# Design review of a minibinder against a Maritalea DUF3572 family protein

Target, the DUF3572 family protein from Maritalea: MIESTPEKIQFIADACLNHLIAEPELLGQFMTETGTSPDEMRGGDPESLASGLLEFFAQNESALLSMCANARLTPEEVMRAYYTLNGHDR

Starting binder: EEEEEEEEEEELEEELLRQDIKIIEKIEKKAKELKKEIKKAAKKGSSPEASMIIAFLRFLLDILIILQEIIIRNIIRRAARLERAEEEQ

Modelled complex:
Amino acid sequence: MIESTPEKIQFIADACLNHLIAEPELLGQFMTETGTSPDEMRGGDPESLASGLLEFFAQNESALLSMCANARLTPEEVMRAYYTLNGHDR
Amino acid sequence: EEEEEEEEEEELEEELLRQDIKIIEKIEKKAKELKKEIKKAAKKGSSPEASMIIAFLRFLLDILIILQEIIIRNIIRRAARLERAEEEQ
């Protein structure tokens, strides 16, 4: 398995964030499904936000496909970033 | 060879900086839209349905503000990395 670089992971995470910002209902769903509170987001580091973004899209096929189409990414690139960042640690 | 890799990383960092700035602009636009929707819902009266919609929209607005703060920190950090790389040439 080829791991994604930190820069690639951040690029993909930014694409995820851009997609959520465009769809407020999806943004609310992200907060609920990831269990992220506003305070945790404010105090968290960029890697924690990136991990939550990738996890959300990895588990939400419809949002994943839509974001990939708009950002000109493949679902495989996103999944690779997700696995690289999480390392299957939980 | 090593200079080529450093140039590619710098170009990626610049692209990410541009993307972050575009995200800030999108956040501002969405925040304005949400504020308008809150105002419209408030004009429809104080029904329980309207109150729940307003609470949800305010929650989303608060999240957008927090995301904006996070993205601004990313912009500052990324800009600092790019300045350091230029000075080390």
């Amino acid at each position: 398995m080829i791991e994604s670089t930190p820069e690639k992971i951040q690029f993909i995470a930014d694409a995820c964030l851009n997609h959520l910002i465009a769809e407020p209902e999806l943004l609310g769903q992200f907060m609920t499904e990831t269990g992220t509170s506003p305070d945790e987001m404010r105090g968290g580091d960029p890697e924690s936000l990136a991990s939550g973004l990738l996890e959300f899209f990895a588990q939400n096929e419809s949002a994943l496909l839509s974001m990939c189409a708009n950002a000109r990414l493949t679902p495989e690139e996103v999944m690779r970033a997700y696995y690289t960042l999480n390392g299957h640690d939980r | 060879e090593e200079e080529e890799e450093e140039e590619e990383e710098e170009e990626l960092e610049e692209e990410l900086l541009r993307q972050d700035i575009k995200i800030i602009e999108k956040i501002e636009k969405k925040a304005k839209e949400l504020k308008k929707e809150i105002k419209k819902a408030a004009k429809k009266g104080s029904s329980p349905e309207a109150s729940m919609i307003i609470a949800f929209l305010r929650f989303l607005l608060d999240i957008l503000i927090i995301l904006q703060e996070i993205i601004i920190r990313n912009i500052i950090r990324r800009a600092a990395r790019l300045e350091r790389a230029e000075e080390e040439q």

All structures and binding outcomes here were computed, not measured.

Trial 1. Under the binder substitutions I27T, L67I and E69S, predicted affinity fell below that of the starting design, the initial template. Position 27 lay in the binder's first helix, and 67 and 69 in its second. Neither design was placed reliably on the target, so contacts could not explain the drop.

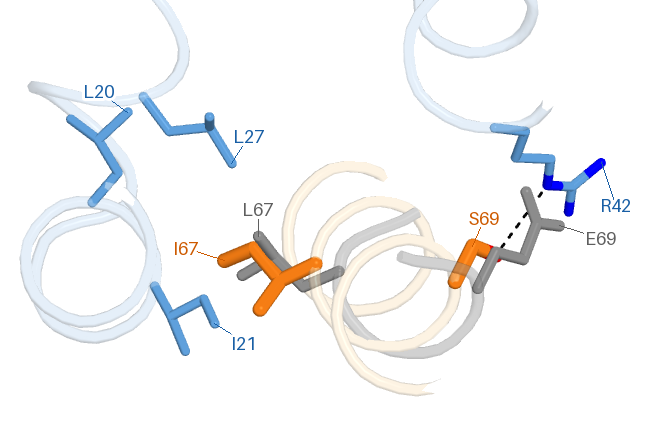
L67I and E69S near target L20, I21, L27 and R42 (blue), with old side chains gray, new ones orange and the old binder overlaid on the new pose. Each close-up shows one of several predicted models, with close polar atoms joined by dashes; some don't hold up in repeat predictions, and the text doesn't count them.

Trial 2. Q19K, I63L and N74Q seemed to leave modelled affinity lower. They added a positive charge to the first helix and reshaped two side chains in the second, but yielded no trustworthy interface to interpret.

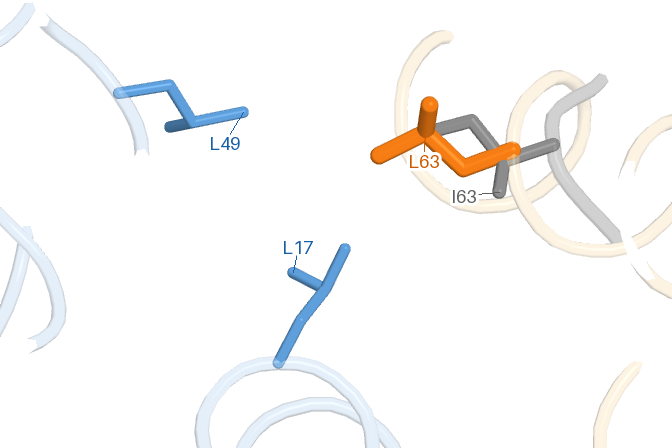
I63L near target L17 and L49, with the old binder overlaid on the new pose.

Trial 3. The I63R and R78K variant was expected to bind more weakly than the template. Both substitutions fell in the second helix, one trading a hydrophobic side chain for a charged one. The binding mode remained uncertain.

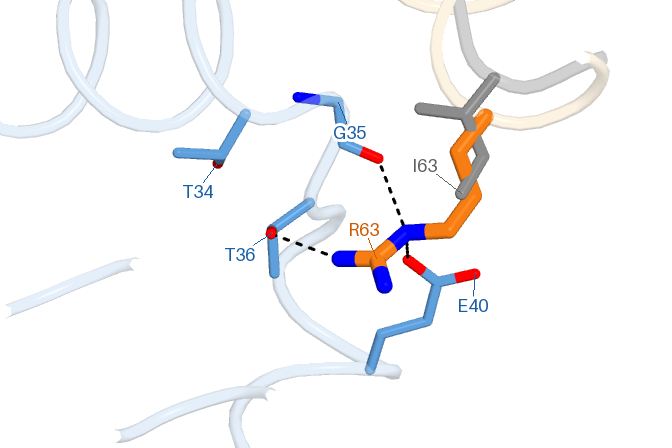
I63R near target T34, G35, T36 and E40, with the old binder overlaid on the new pose.

Trial 4. For E9N, Q19R and L60Y, the computed binding verdict was neutral. A more positive first helix and an aromatic ring on the second did not settle the binder's placement, and the template was kept.

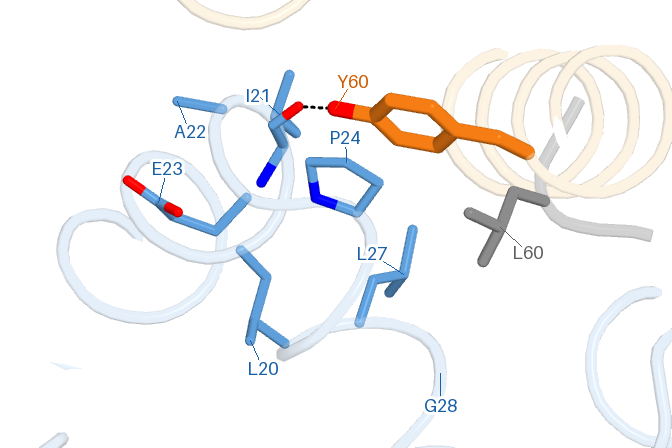
L60Y near target I21, P24, L27 and G28.

Trial 5. L16Q, I63T and R73Q were flagged in the prediction as probably looser than the template. Each helix lost a hydrophobic side chain to a polar one, but no dependable contacts showed whether that mattered.

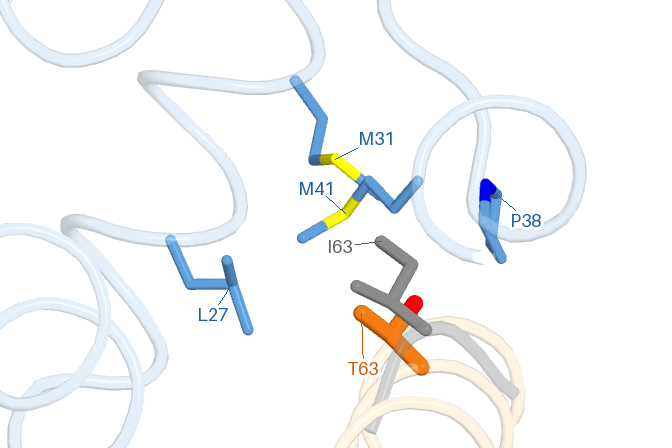
I63T near target L27, M31, P38 and M41.

Trial 6. The L16G, D20M and I27E mutant was predicted to bind less avidly than the template. Glycine may have destabilized the first helix, which held all three substitutions, although the complex was too uncertain to suggest an interface cause.

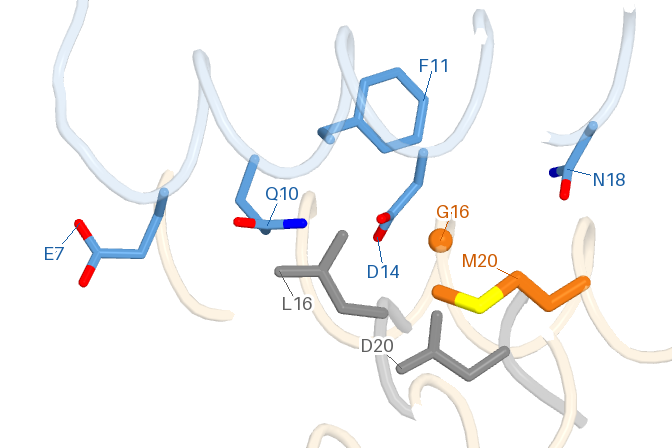
L16G and D20M near target Q10, F11, D14 and N18.

Trial 7. Under L16Q, Q19N and R78F, predicted affinity held about steady. Two amides on the first helix and a phenylalanine on the second left the docking unresolved, and none was retained.

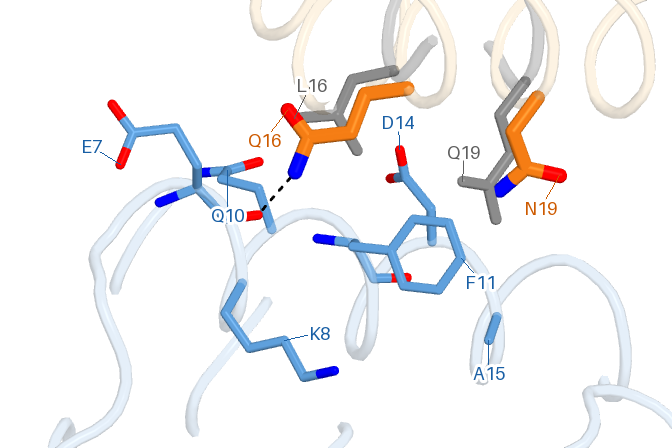
L16Q and Q19N near target E7, Q10, F11 and D14.

Trial 8. L67W and E69S appeared to leave computed affinity lower. The second helix gained bulk and lost a negative charge, again without a credible pose. E69S had now featured in two weaker variants, though never alone.

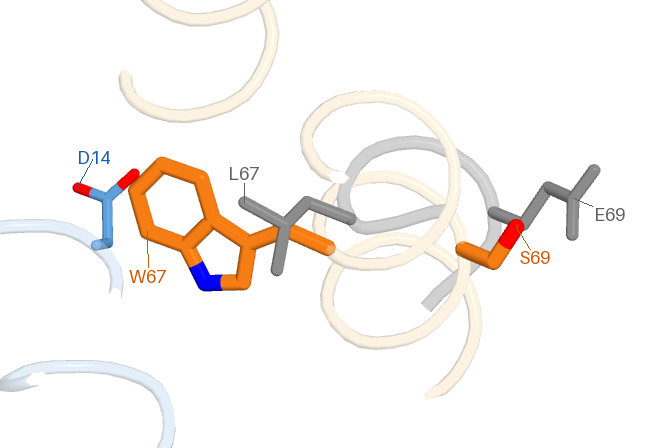
L67W and E69S near target D14, with the old binder overlaid on the new pose.

Trial 9. The Q19Y, K30I and I70M variant was expected to bind more weakly than the template. These substitutions spanned both helices and gave no reliable contacts to examine. The starting design remained the template.

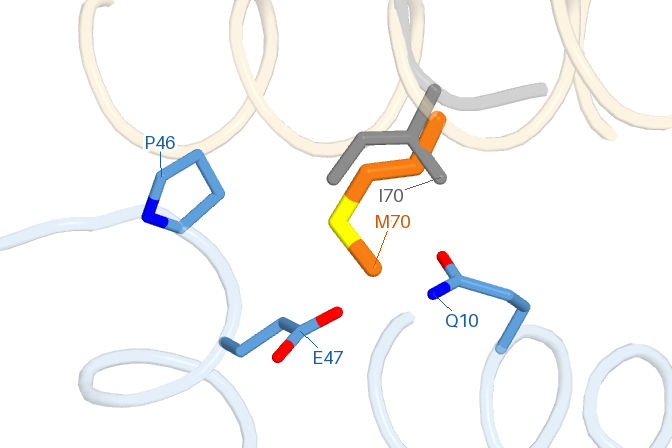
I70M near target Q10, P46 and E47, with the old binder overlaid on the new pose.

Trial 10. For Q19S, K26R and D62E, the predicted binding verdict was strongly favorable, and a well-defined pose emerged. On the binder's first helix, S19 hydrogen-bonded to target D14, while R26 hydrogen-bonded to and rested against target N18. On the second, E62 lay against target P38, although close to the like charge of target D39. The hydrogen bonds may have fixed the binder's alignment, but no substitution could be credited individually. All three entered the template.

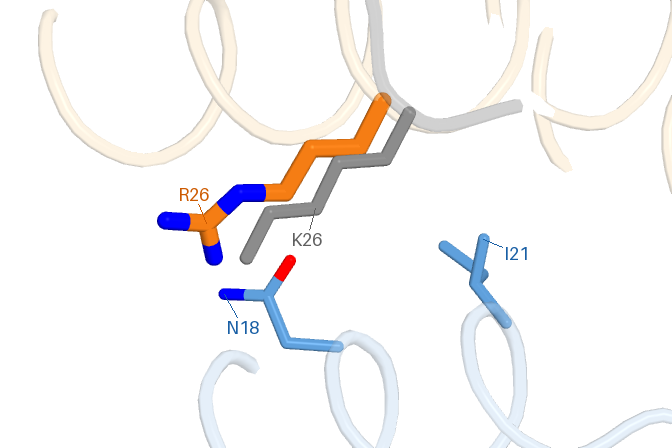
K26R near target N18 and I21.

Trial 11. I23P, I63V and R78Q were flagged as probably far looser in predicted binding. Binder I23 had packed against target D14 and L17, whereas P23 only grazed target N18. V63 kept the contacts of I63 with target L27 and M31 and added M41, while Q78 lost a marginal contact with target Q10. Binder L12, L16 and S19 also lost their respective interactions with target E7, Q10 and D14. Proline lacks the backbone hydrogen that helical bonding needs, so distortion of the first helix was a plausible cause. The template stood.

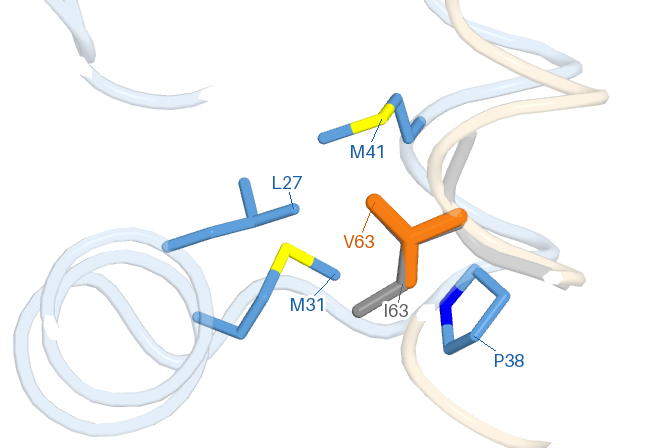
I63V near target L27, M31, P38 and M41.

Trial 12. The I23V, K30L and E69M mutant was predicted to bind far less avidly than the template, and no longer docked convincingly. In the template, I23 had touched target D14 and L17, K30 had leaned on target I21, and E69 had formed a salt bridge with target R42. Methionine could not replace that charge pair, and valine offered less reach than isoleucine. Any of the three might have contributed, and all were discarded.

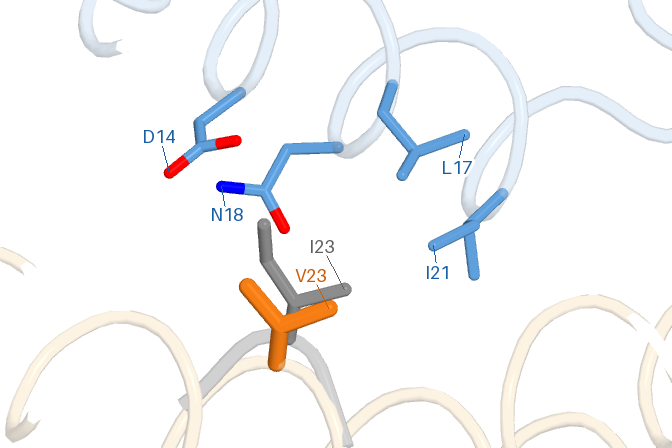
I23V near target D14, L17, N18 and I21, with the variant overlaid on the earlier pose.

Trial 13. Under L12I, E62Q and I70S, predicted affinity dropped sharply and the pose became unreliable. Previously, binder L12 had contacted target E7, E62 had met target P38, and I70 had sat against target M41 and L49. A small polar serine probably suited that hydrophobic pair poorly, though its effect was not isolated. Removing the charge near target D39 did not rescue the variant, and the template was unchanged.

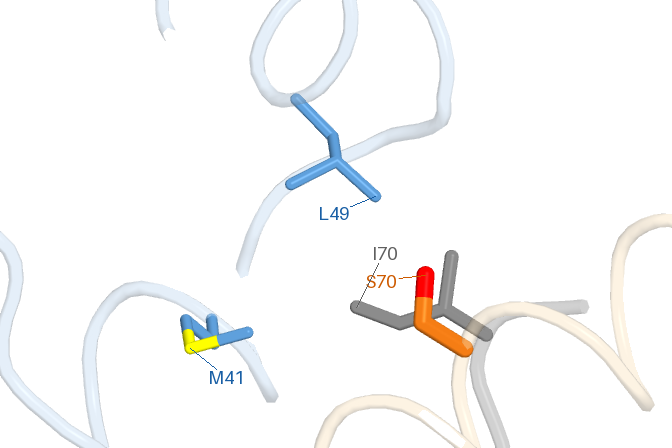
I70S near target M41 and L49.

Trial 14. I63V and I66V seemed to leave modelled affinity higher. Each second-helix side chain lost one carbon yet kept its partners: target L27 and M31 for V63, and target P38, M41 and R42 for V66. Valine may have fitted more comfortably, but the unchanged contacts did not explain the gain. The result also suggested that I63V had not been the main problem in trial 11. Both valines were carried forward.

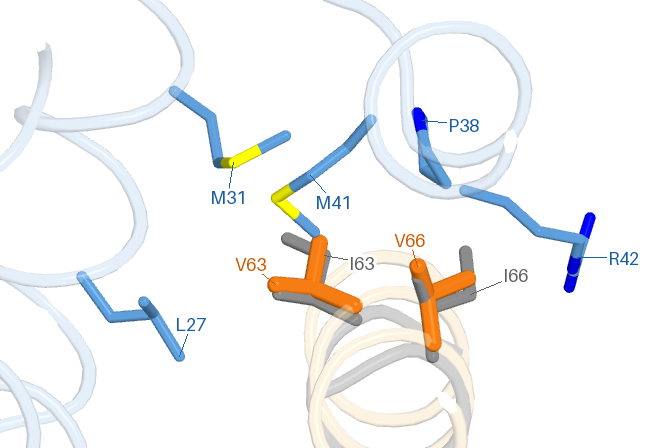
I63V and I66V near target L27, M31, P38, M41 and R42.

Trial 15. The L12D variant was expected to bind more tightly than the template. Like the leucine before it, D12 on the first helix touched target E7, but it now brought two negative charges together. That would ordinarily be unfavorable, so the contacts did not account for the improvement. Made alone, this substitution could nevertheless take the credit, and it joined the template.

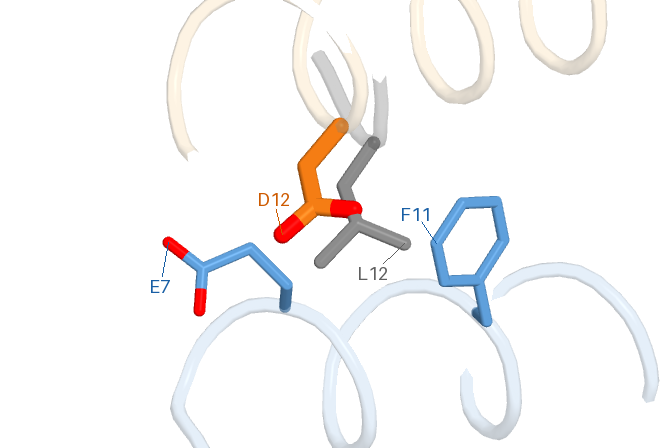
L12D near target E7 and F11.

Trial 16. For E62D and I71L, the computed binding verdict was unfavorable. On the second helix, D62 still met target P38 and no longer sat close to the charge of target D39, while L71 kept the contact of I71 with target L17. Shorter reach at 62 or altered branching at 71 might have worsened the fit, but the contacts showed no clear cause. The template kept E62 and I71.

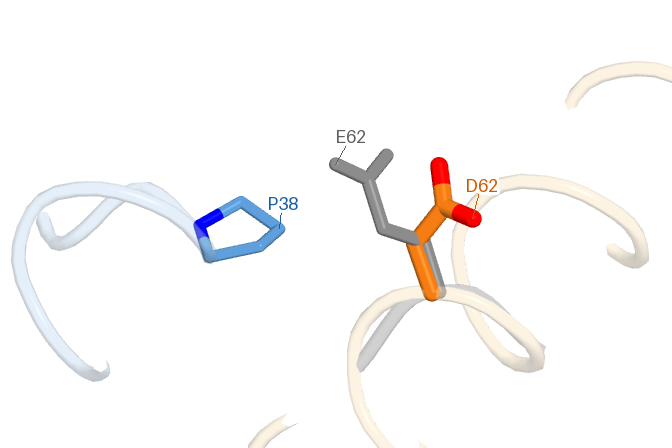
E62D near target P38.

Trial 17. E1S, R26T and K30T were flagged in the prediction as probably tighter than the template. Position 1, in a loop, had no lasting target contact before or after. On the first helix, T26 preserved the hydrogen bond and packing with target N18 and added target I21 and A22. T30 exchanged the lysine's packing against target I21 and A22 for a hydrogen bond to the I21 backbone. Elsewhere, binder S19 gained packing with target D14, and binder K22 and I23 with target N18, while binder L67 and I70 lost target L49. The compact threonines may have let the first helix sit closer. All three substitutions were kept, giving the best design overall.

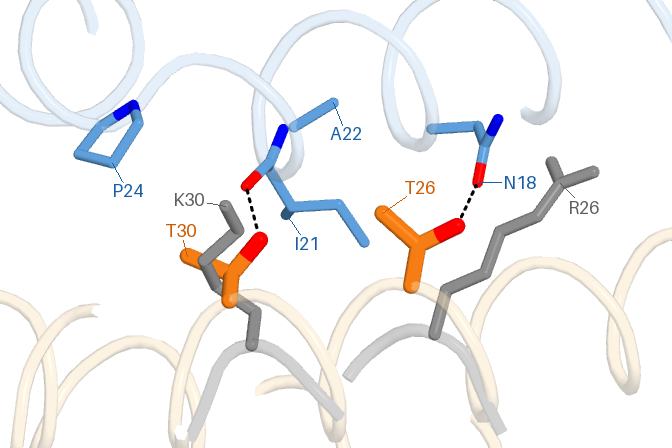
R26T and K30T near target N18, I21, A22 and P24.

Final binder, predicted to bind far better than the start: SEEEEEEEEEEDEEELLRSDIKIIETIEKTAKELKKEIKKAAKKGSSPEASMIIAFLRFLLEVLIVLQEIIIRNIIRRAARLERAEEEQ

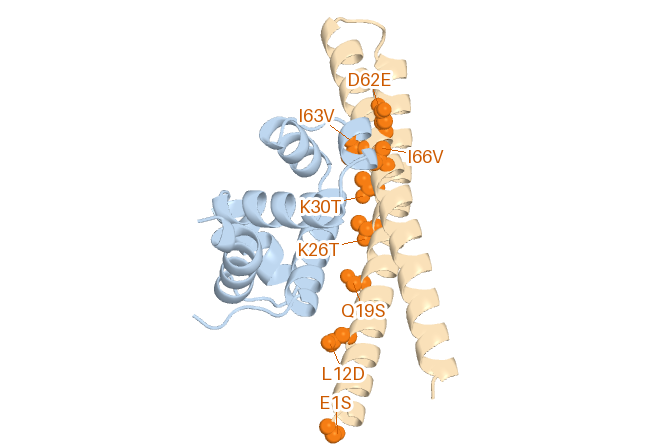
The final complex, with the target pale blue, the binder pale orange and side chains that differ from the start as orange spheres.

The predictions favored two binder helices covering a hydrophobic target patch with polar borders. On the first helix, they favored small hydroxyl side chains: S19 for target D14, T26 for target N18 and T30 for the backbone of target I21. Hydrophobic L16, I23 and I27 accompanied them, meeting target F11, L17 and I21 respectively. Aspartate was preferred to leucine at binder position 12, for unclear reasons.

On the second helix, the favored design set nonpolar F59, L60, V63, L64, V66, L67, I70 and I71 against a surface that included target L17, L27, M31, P38 and M41, with valines preferred as a pair at 63 and 66. Binder glutamates flanked this patch, E62 against target P38 and E69 paired with target R42.

The predictions argued against proline within the first helix, polar replacements at binder positions 27, 63 and 70, and loss of the charge at 69, although each was tested only alongside other substitutions. They gave no support for removing a binder acid simply because a target acid lay nearby.